The target was a rhodanese-related sulfurtransferase from Flammeovirgaceae, or possibly one domain of it. Its binding site spanned helices and loops and was largely polar, with both acidic and basic side chains.

Target sequence: MLDFIKNLFGGGTTGFTELTSDEFEAALKDGQKKMILDVRSAFEFKDQKIHQALNVDIQHPDFDTKLAHFDHEKPVYVYCQSGSRGRKACRKLVQLGYKNIYNLKGGISQYDGKTV

Starting binder, a 121-residue nanobody (VHH): QVQLVESGGALVQPGGSLRLSCAASGFTISNYLLRWYRQAPGKEREWVAGINYDLGLASYEDSVEGRFTISRDDARNTVYLQMNSLKPEDTAVYYCAADRYRGGRTEGEYWGQGTQVTVSS

Predicted structure:
Amino acid sequence: MLDFIKNLFGGGTTGFTELTSDEFEAALKDGQKKMILDVRSAFEFKDQKIHQALNVDIQHPDFDTKLAHFDHEKPVYVYCQSGSRGRKACRKLVQLGYKNIYNLKGGISQYDGKTV
Amino acid sequence: QVQLVESGGALVQPGGSLRLSCAASGFTISNYLLRWYRQAPGKEREWVAGINYDLGLASYEDSVEGRFTISRDDARNTVYLQMNSLKPEDTAVYYCAADRYRGGRTEGEYWGQGTQVTVSS
Repeated sequence: MLDFIKNLFGGGTTGFTELTSDEFEAALKDGQKKMILDVRSAFEFKDQKIHQALNVDIQHPDFDTKLAHFDHEKPVYVYCQSGSRGRKACRKLVQLGYKNIYNLKGGISQYDGKTV
Repeated sequence: QVQLVESGGALVQPGGSLRLSCAASGFTISNYLLRWYRQAPGKEREWVAGINYDLGLASYEDSVEGRFTISRDDARNTVYLQMNSLKPEDTAVYYCAADRYRGGRTEGEYWGQGTQVTVSS
């Protein structure tokens, strides 16, 4: 059952996992060290964000350089507004060698957890 | 005075095409990230497309990829959005935005007033 669901959702996006709002929120509360990465513009970030998120806009030319300097073994939880920029960022993180990459399906717009 | 002015919004039938323009004044777009956003009635504003200044690389929201093309003409100080195969769900006010990024920090983001695109039969 679980393997069937994983194959259905992950068949074309090797190297990262899409999480629902509930799964993403649960992962943020599990007490493990992780990076929460907001890949939206700085103005979107200032308006509403998940607490403790780091903002690195995927469209900035130095996105890859900035993300190359972090610990790639640490899990990274990526979000954007609606999910699309997040998926694009996750593909870049795979290319940079990150090991445990998660994207918030539907972005912060569909996130039921706490925002600030 | 800094200004972005969108134009080209219109009423079109499904399957039609439009080209939106966004003219900048009071600054030059050559060092700016350029973006299109849209907002449909009762919905949150959503990112549609962006184009950087370095290599002119473009990226798109999944629902518009293959149908929309963002481009920039630095000599005319203008960014464009070519919209093909328009669908009723593309109905929205379209906004352009320009973001200057220096020294690892954004210095500001400018926004236009928007242009209305309506797709209906």

Numbering ran sequentially along each chain and followed no antibody scheme. Nothing was measured experimentally; all structures and binding effects were computational predictions. Each round made replacements in the parent sequence, meaning the best design up to that point.

Round 1 combined p.Arg35Asn and p.Tyr53Ile; predicted binding was greatly diminished. Binder Arg35, in CDR1, had formed a salt bridge with target Asp57 and a hydrogen bond to target Gln59, while Tyr53 in CDR2 lay against target Pro61. Short, neutral asparagine could not supply that bridge, a plausible cause, although the variant could not be placed reliably on the target.

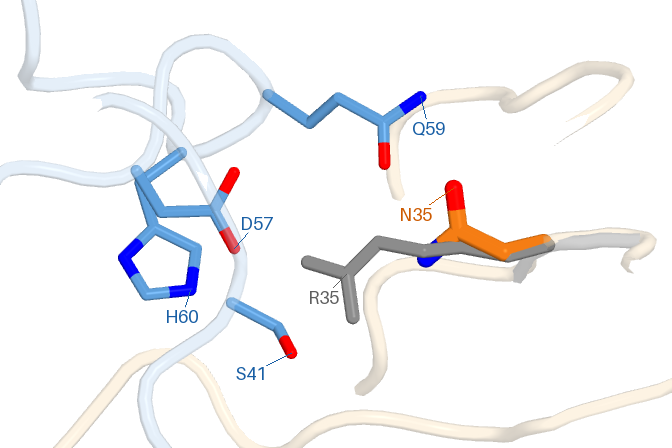
Replacement p.Arg35Asn overlaid on the parent pose, with the old side chain gray, the new one orange, and target Ser41, Asp57, Gln59 and His60 blue. Only one of the repeated predictions is pictured each time, with dashes for its possible hydrogen bonds; the description keeps to bonds found in a majority of the models.

In round 2, p.Arg35Asn with p.Gly50Ser sharply reduced modelled binding relative to the parent sequence. Gly50, in CDR2, had only grazed target Gln59. No dependable complex emerged, suggesting that a small hydroxyl side chain there could not make up for the missing arginine.

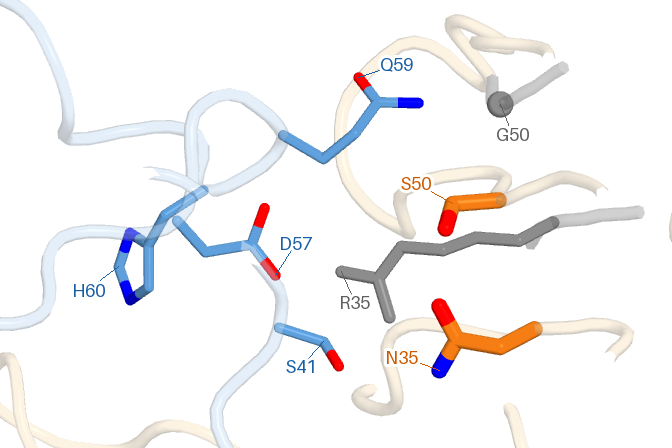
Replacements p.Arg35Asn and p.Gly50Ser near target Asp57, Gln59 and His60.

Round 3 compared p.Arg35Gln plus p.Gly108Met with the parent sequence, and predicted binding was judged far worse. Glutamine offered more reach than asparagine but still no charge for target Asp57. Gly108, in CDR3, had made no lasting contact, and the uncertain pose left methionine's role unknown.

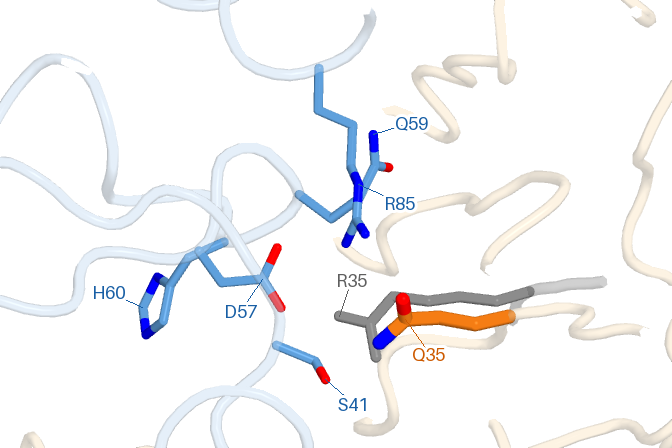
Replacement p.Arg35Gln with target Asp57, Gln59, His60 and Arg85.

Versus the parent sequence, round 4's p.Arg35Gln and p.Ser59Gln variant was expected to bind much worse. Binder Ser59, in CDR2, had hydrogen-bonded to target Gln59 and rested against target Lys88. Both replacements thus altered partners of the same target glutamine, though the new contacts could not be established.

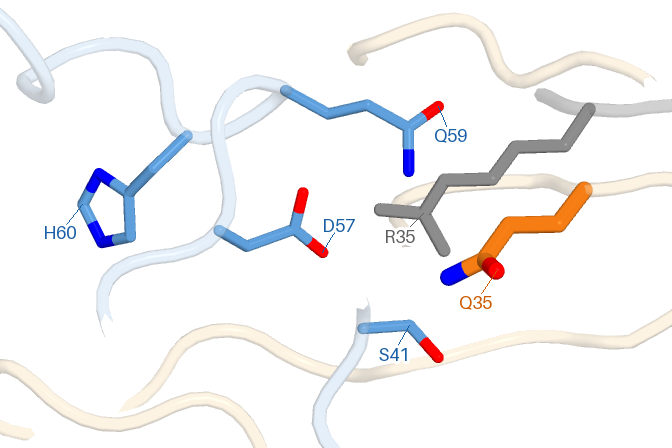
Replacement p.Arg35Gln beside target Ser41, Asp57, Gln59 and His60.

For p.Asp54Gly with p.Gly108Asn in round 5, the computed outcome was strongly negative. Asp54, in CDR2, had leaned on target Pro61, and the variant had no trustworthy pose. Adding a glycine to one loop and removing one from another may have changed the shapes those loops preferred.

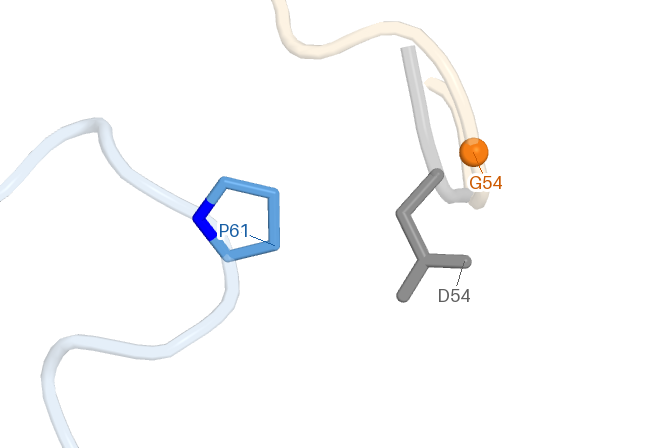
Replacement p.Asp54Gly overlaid on the parent pose near target Pro61.

Round 6 introduced p.Leu33Asp and p.Glu109Tyr; predicted binding fell steeply. Leu33, in CDR1, had nestled against target Gln59 and His60, and Glu109, in CDR3, against target Phe43. With no reliable structure, either the cost of partly burying aspartate's charge or the bulk of tyrosine remained a possible cause.

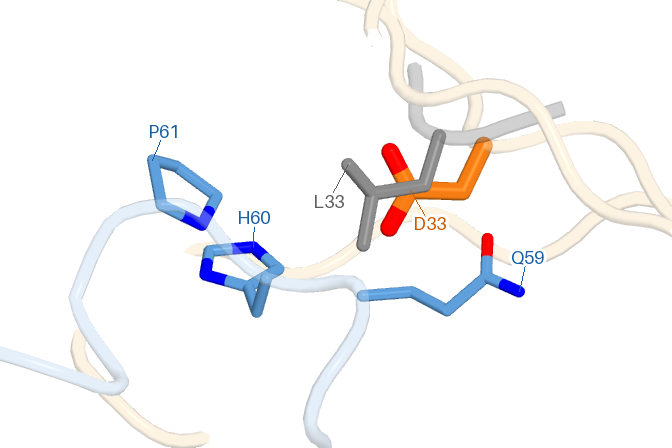
Replacement p.Leu33Asp with target Gln59, His60 and Pro61.

In round 7, p.Arg35Ser with p.Gly50Leu greatly reduced expected binding. The bound arrangement was unresolved, but serine could not reproduce the salt bridge to target Asp57, and leucine may have crowded target Gln59 where glycine had left room.

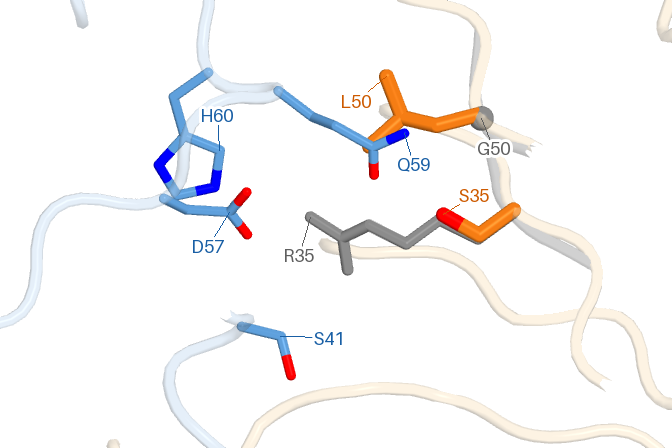
Replacements p.Arg35Ser and p.Gly50Leu overlaid on the parent pose near target Asp57 and Gln59.

Round 8 set p.Tyr101Phe and p.Thr106Ile, both in CDR3, against the parent sequence. Modelled binding was judged far worse. The tyrosine had contacted target His60 and hydrogen-bonded to target Lys66, while the threonine sat against target Ala42. Each replacement removed a hydroxyl, perhaps a poor trade on this polar surface, though no clear pose supported that reading.

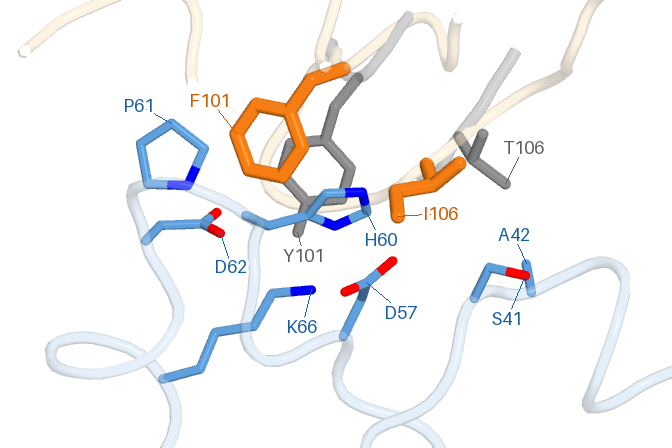
Replacements p.Tyr101Phe and p.Thr106Ile overlaid on the parent pose near target Ala42, His60 and Lys66.

Versus the parent sequence, p.Tyr53Phe with p.Gly108Met in round 9 was predicted to bind much worse, and its placement was uncertain. Phenylalanine retained the ring of the residue that had met target Pro61, and binder Gly108 had no stable partner to lose. The contacts did not explain this result.

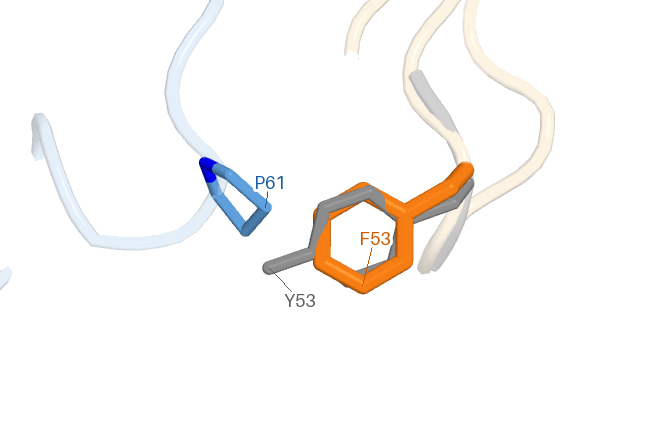
Replacement p.Tyr53Phe overlaid on the parent pose beside target Pro61.

For p.Leu33Val with p.Glu109Ser in round 10, the computed outcome was negative, though less severely than in earlier rounds. The pose was again doubtful. Both side chains became shorter, so valine may have fallen short of target Gln59 and His60, and serine of target Phe43.

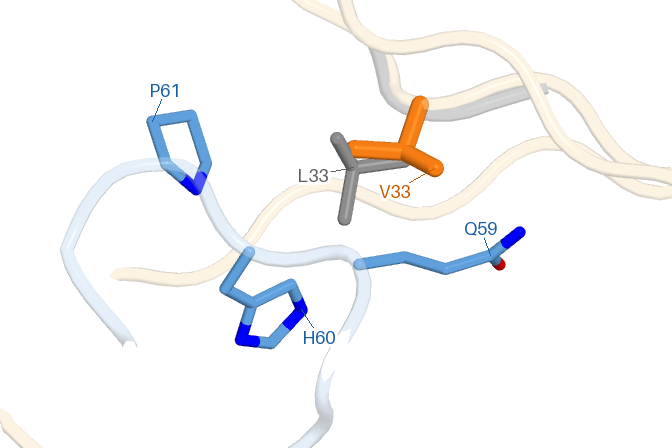
Replacement p.Leu33Val overlaid on the parent pose with target Gln59, His60 and Pro61.

Round 11 paired p.Gly50Asp with p.Gly108Arg; predicted binding was heavily diminished. Neither glycine had offered much direct contact, and the variant gave no credible complex. Charged side chains may have been hard to accommodate where there had been none, including beside target Gln59. The starting design remained the parent sequence.

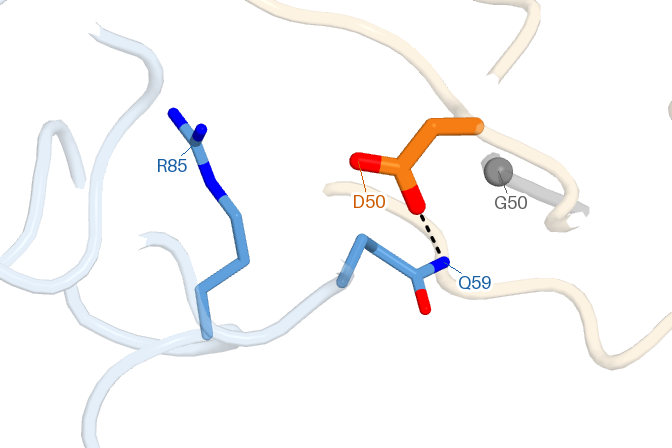
Replacement p.Gly50Asp near target Gln59 and Arg85.

In round 12, p.Ile51Thr with p.Arg100Leu greatly improved predicted binding. Ile51, in CDR2, had only brushed target Gln59, whereas Thr51 made a backbone hydrogen bond to it. Position 100, in CDR3, held no persistent contact before or after. Elsewhere, binder Tyr101 gained contact with target Pro61 as binder Tyr53 and Asp54 stopped packing there, and binder Thr106 gained a hydrogen bond to target His60. These shifts suggested that the loops had resettled around the target, although neither replacement could be credited alone. Both were carried forward in the new parent sequence.

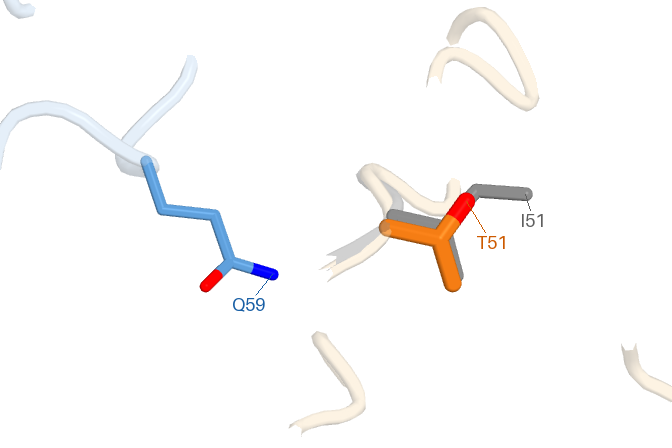
Replacement p.Ile51Thr beside target Gln59.

Round 13 compared p.Tyr53Pro plus p.Leu55Lys, both in CDR2, with that parent sequence, and modelled binding was judged better. Binder Tyr53 had by then only skimmed target Pro61, and neither the proline nor either residue at binder position 55 engaged the target consistently. Neighbouring binder Asn52, however, gained hydrogen bonds to target Gln59, including its backbone. Proline's restricted backbone may have helped position the asparagine, but a contribution from lysine could not be excluded. The pair joined the parent sequence.

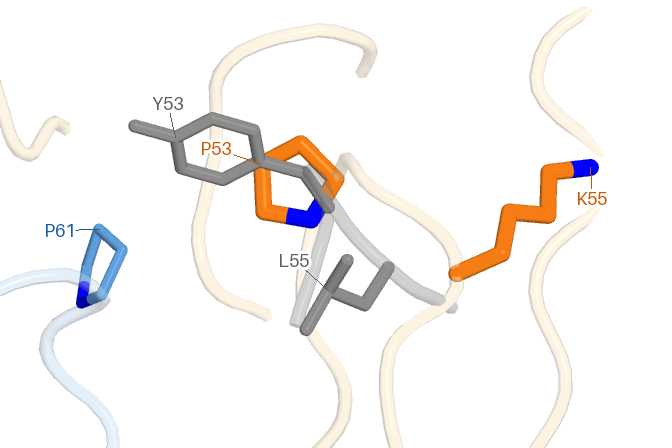
Replacements p.Tyr53Pro and p.Leu55Lys near target Pro61.

Versus the updated parent sequence, round 14's p.Arg35Ser and p.Gly108Arg variant was expected to bind far worse. Binder Arg35 had still bridged to target Asp57, while both lying against and hydrogen-bonding to target Gln59. No firm pose resulted, and an arginine in CDR3 apparently could not stand in for the one removed from CDR1.

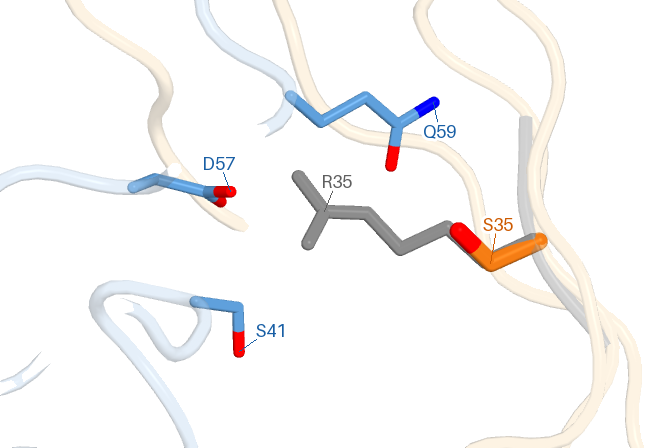
Replacement p.Arg35Ser overlaid on the parent pose with target Ser41, Asp57 and Gln59.

For p.Thr106Tyr with p.Glu109Ser in round 15, the computed outcome was strongly negative. Binder Thr106 had fitted against target Ala42 while hydrogen-bonding to target His60. Tyrosine kept a hydroxyl but carried it much farther out, and serine may have given up contact with target Phe43. The modelled complex was too uncertain to check either idea.

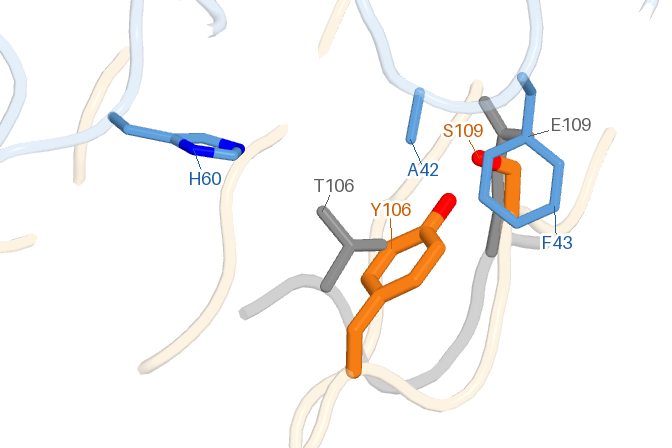
Replacements p.Thr106Tyr and p.Glu109Ser overlaid on the parent pose near target Ala42, Phe43 and His60.

Round 16 combined p.Arg35Asn and p.Ser59Tyr; predicted binding was greatly diminished, with no convincing placement. Binder Ser59 no longer held a regular contact in the parent sequence, so losing the salt bridge to target Asp57 was the simpler explanation, although tyrosine's size could also have mattered.

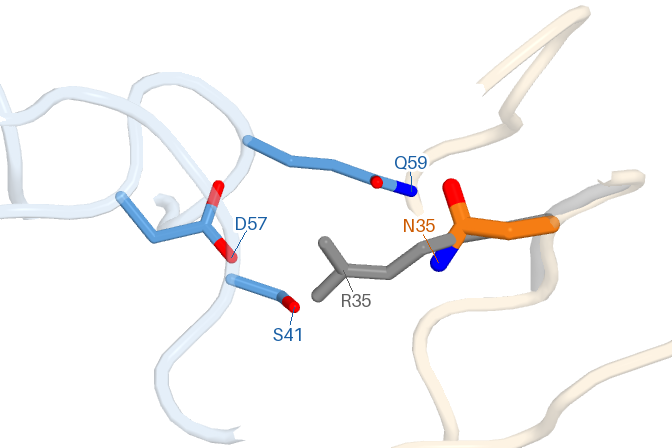
Replacement p.Arg35Asn overlaid on the parent pose beside target Ser41, Asp57 and Gln59.

In round 17, p.Leu34Asn with p.Gly104Asn sharply reduced modelled binding. Leu34 in CDR1 and Gly104 in CDR3 had made backbone hydrogen bonds to target Gln59 and Lys66, respectively, and neither asparagine kept a stable contact. Hydrogen bonds from binder Asn52 to target Gln59 and from binder Tyr101 to target Asp62 also disappeared. The original residues may therefore have supported the loop shapes that presented these bonding groups.

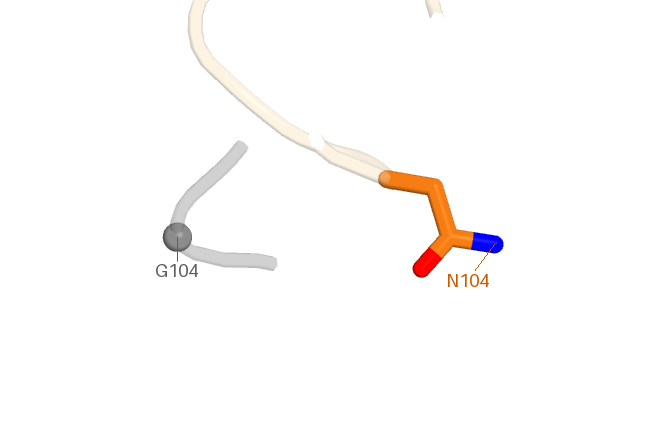
Replacement p.Gly104Asn, with the old binder overlaid on the new pose and no target residue close enough to draw.

The best design overall came from round 13. It carried p.Ile51Thr, p.Tyr53Pro, p.Leu55Lys and p.Arg100Leu, and was predicted to bind far better than the start, with a confidently modelled interface.

Final sequence: QVQLVESGGALVQPGGSLRLSCAASGFTISNYLLRWYRQAPGKEREWVAGTNPDKGLASYEDSVEGRFTISRDDARNTVYLQMNSLKPEDTAVYYCAADLYRGGRTEGEYWGQGTQVTVSS

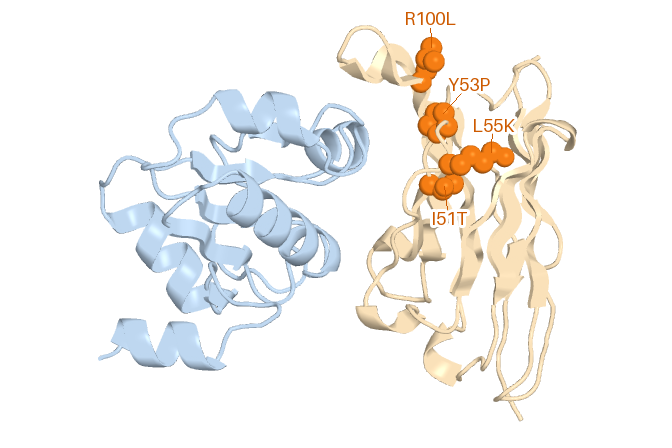
The whole final complex, with the target pale blue, the binder pale orange, and side chains differing from the start as orange spheres.

The predictions favored a binder that surrounded the target loop from Asp57 to Asp62, especially Gln59. On the binder, that meant long, positive Arg35 opposite the target's Asp57, nonpolar Leu33 for packing, backbone hydrogen bonds from Leu34 and Thr51, and polar Asn52. In CDR3, it meant aromatic, hydroxyl-bearing Tyr101, Gly104, compact polar Thr106, and Glu109 reaching target Phe43. Binder Pro53, Lys55 and Leu100 belonged to favored pairs without holding the target themselves.

The framework supplied further contacts that no round tested. Binder Asp62 formed salt bridges with target Arg87 and Lys88, binder Trp47 lay against target Arg85, and binder Tyr37, Glu44 and Glu61 added hydrogen bonds.

The predictions disfavored every variant that removed binder Arg35, replaced binder Leu33 or Glu109, or put a side chain on binder Gly50, Gly104 or Gly108, as well as those that altered binder Leu34, Asp54, Tyr101 or Thr106. Because replacements always came in pairs, these cautions remained inferences, with the most repeated support for keeping the arginine opposite target Asp57.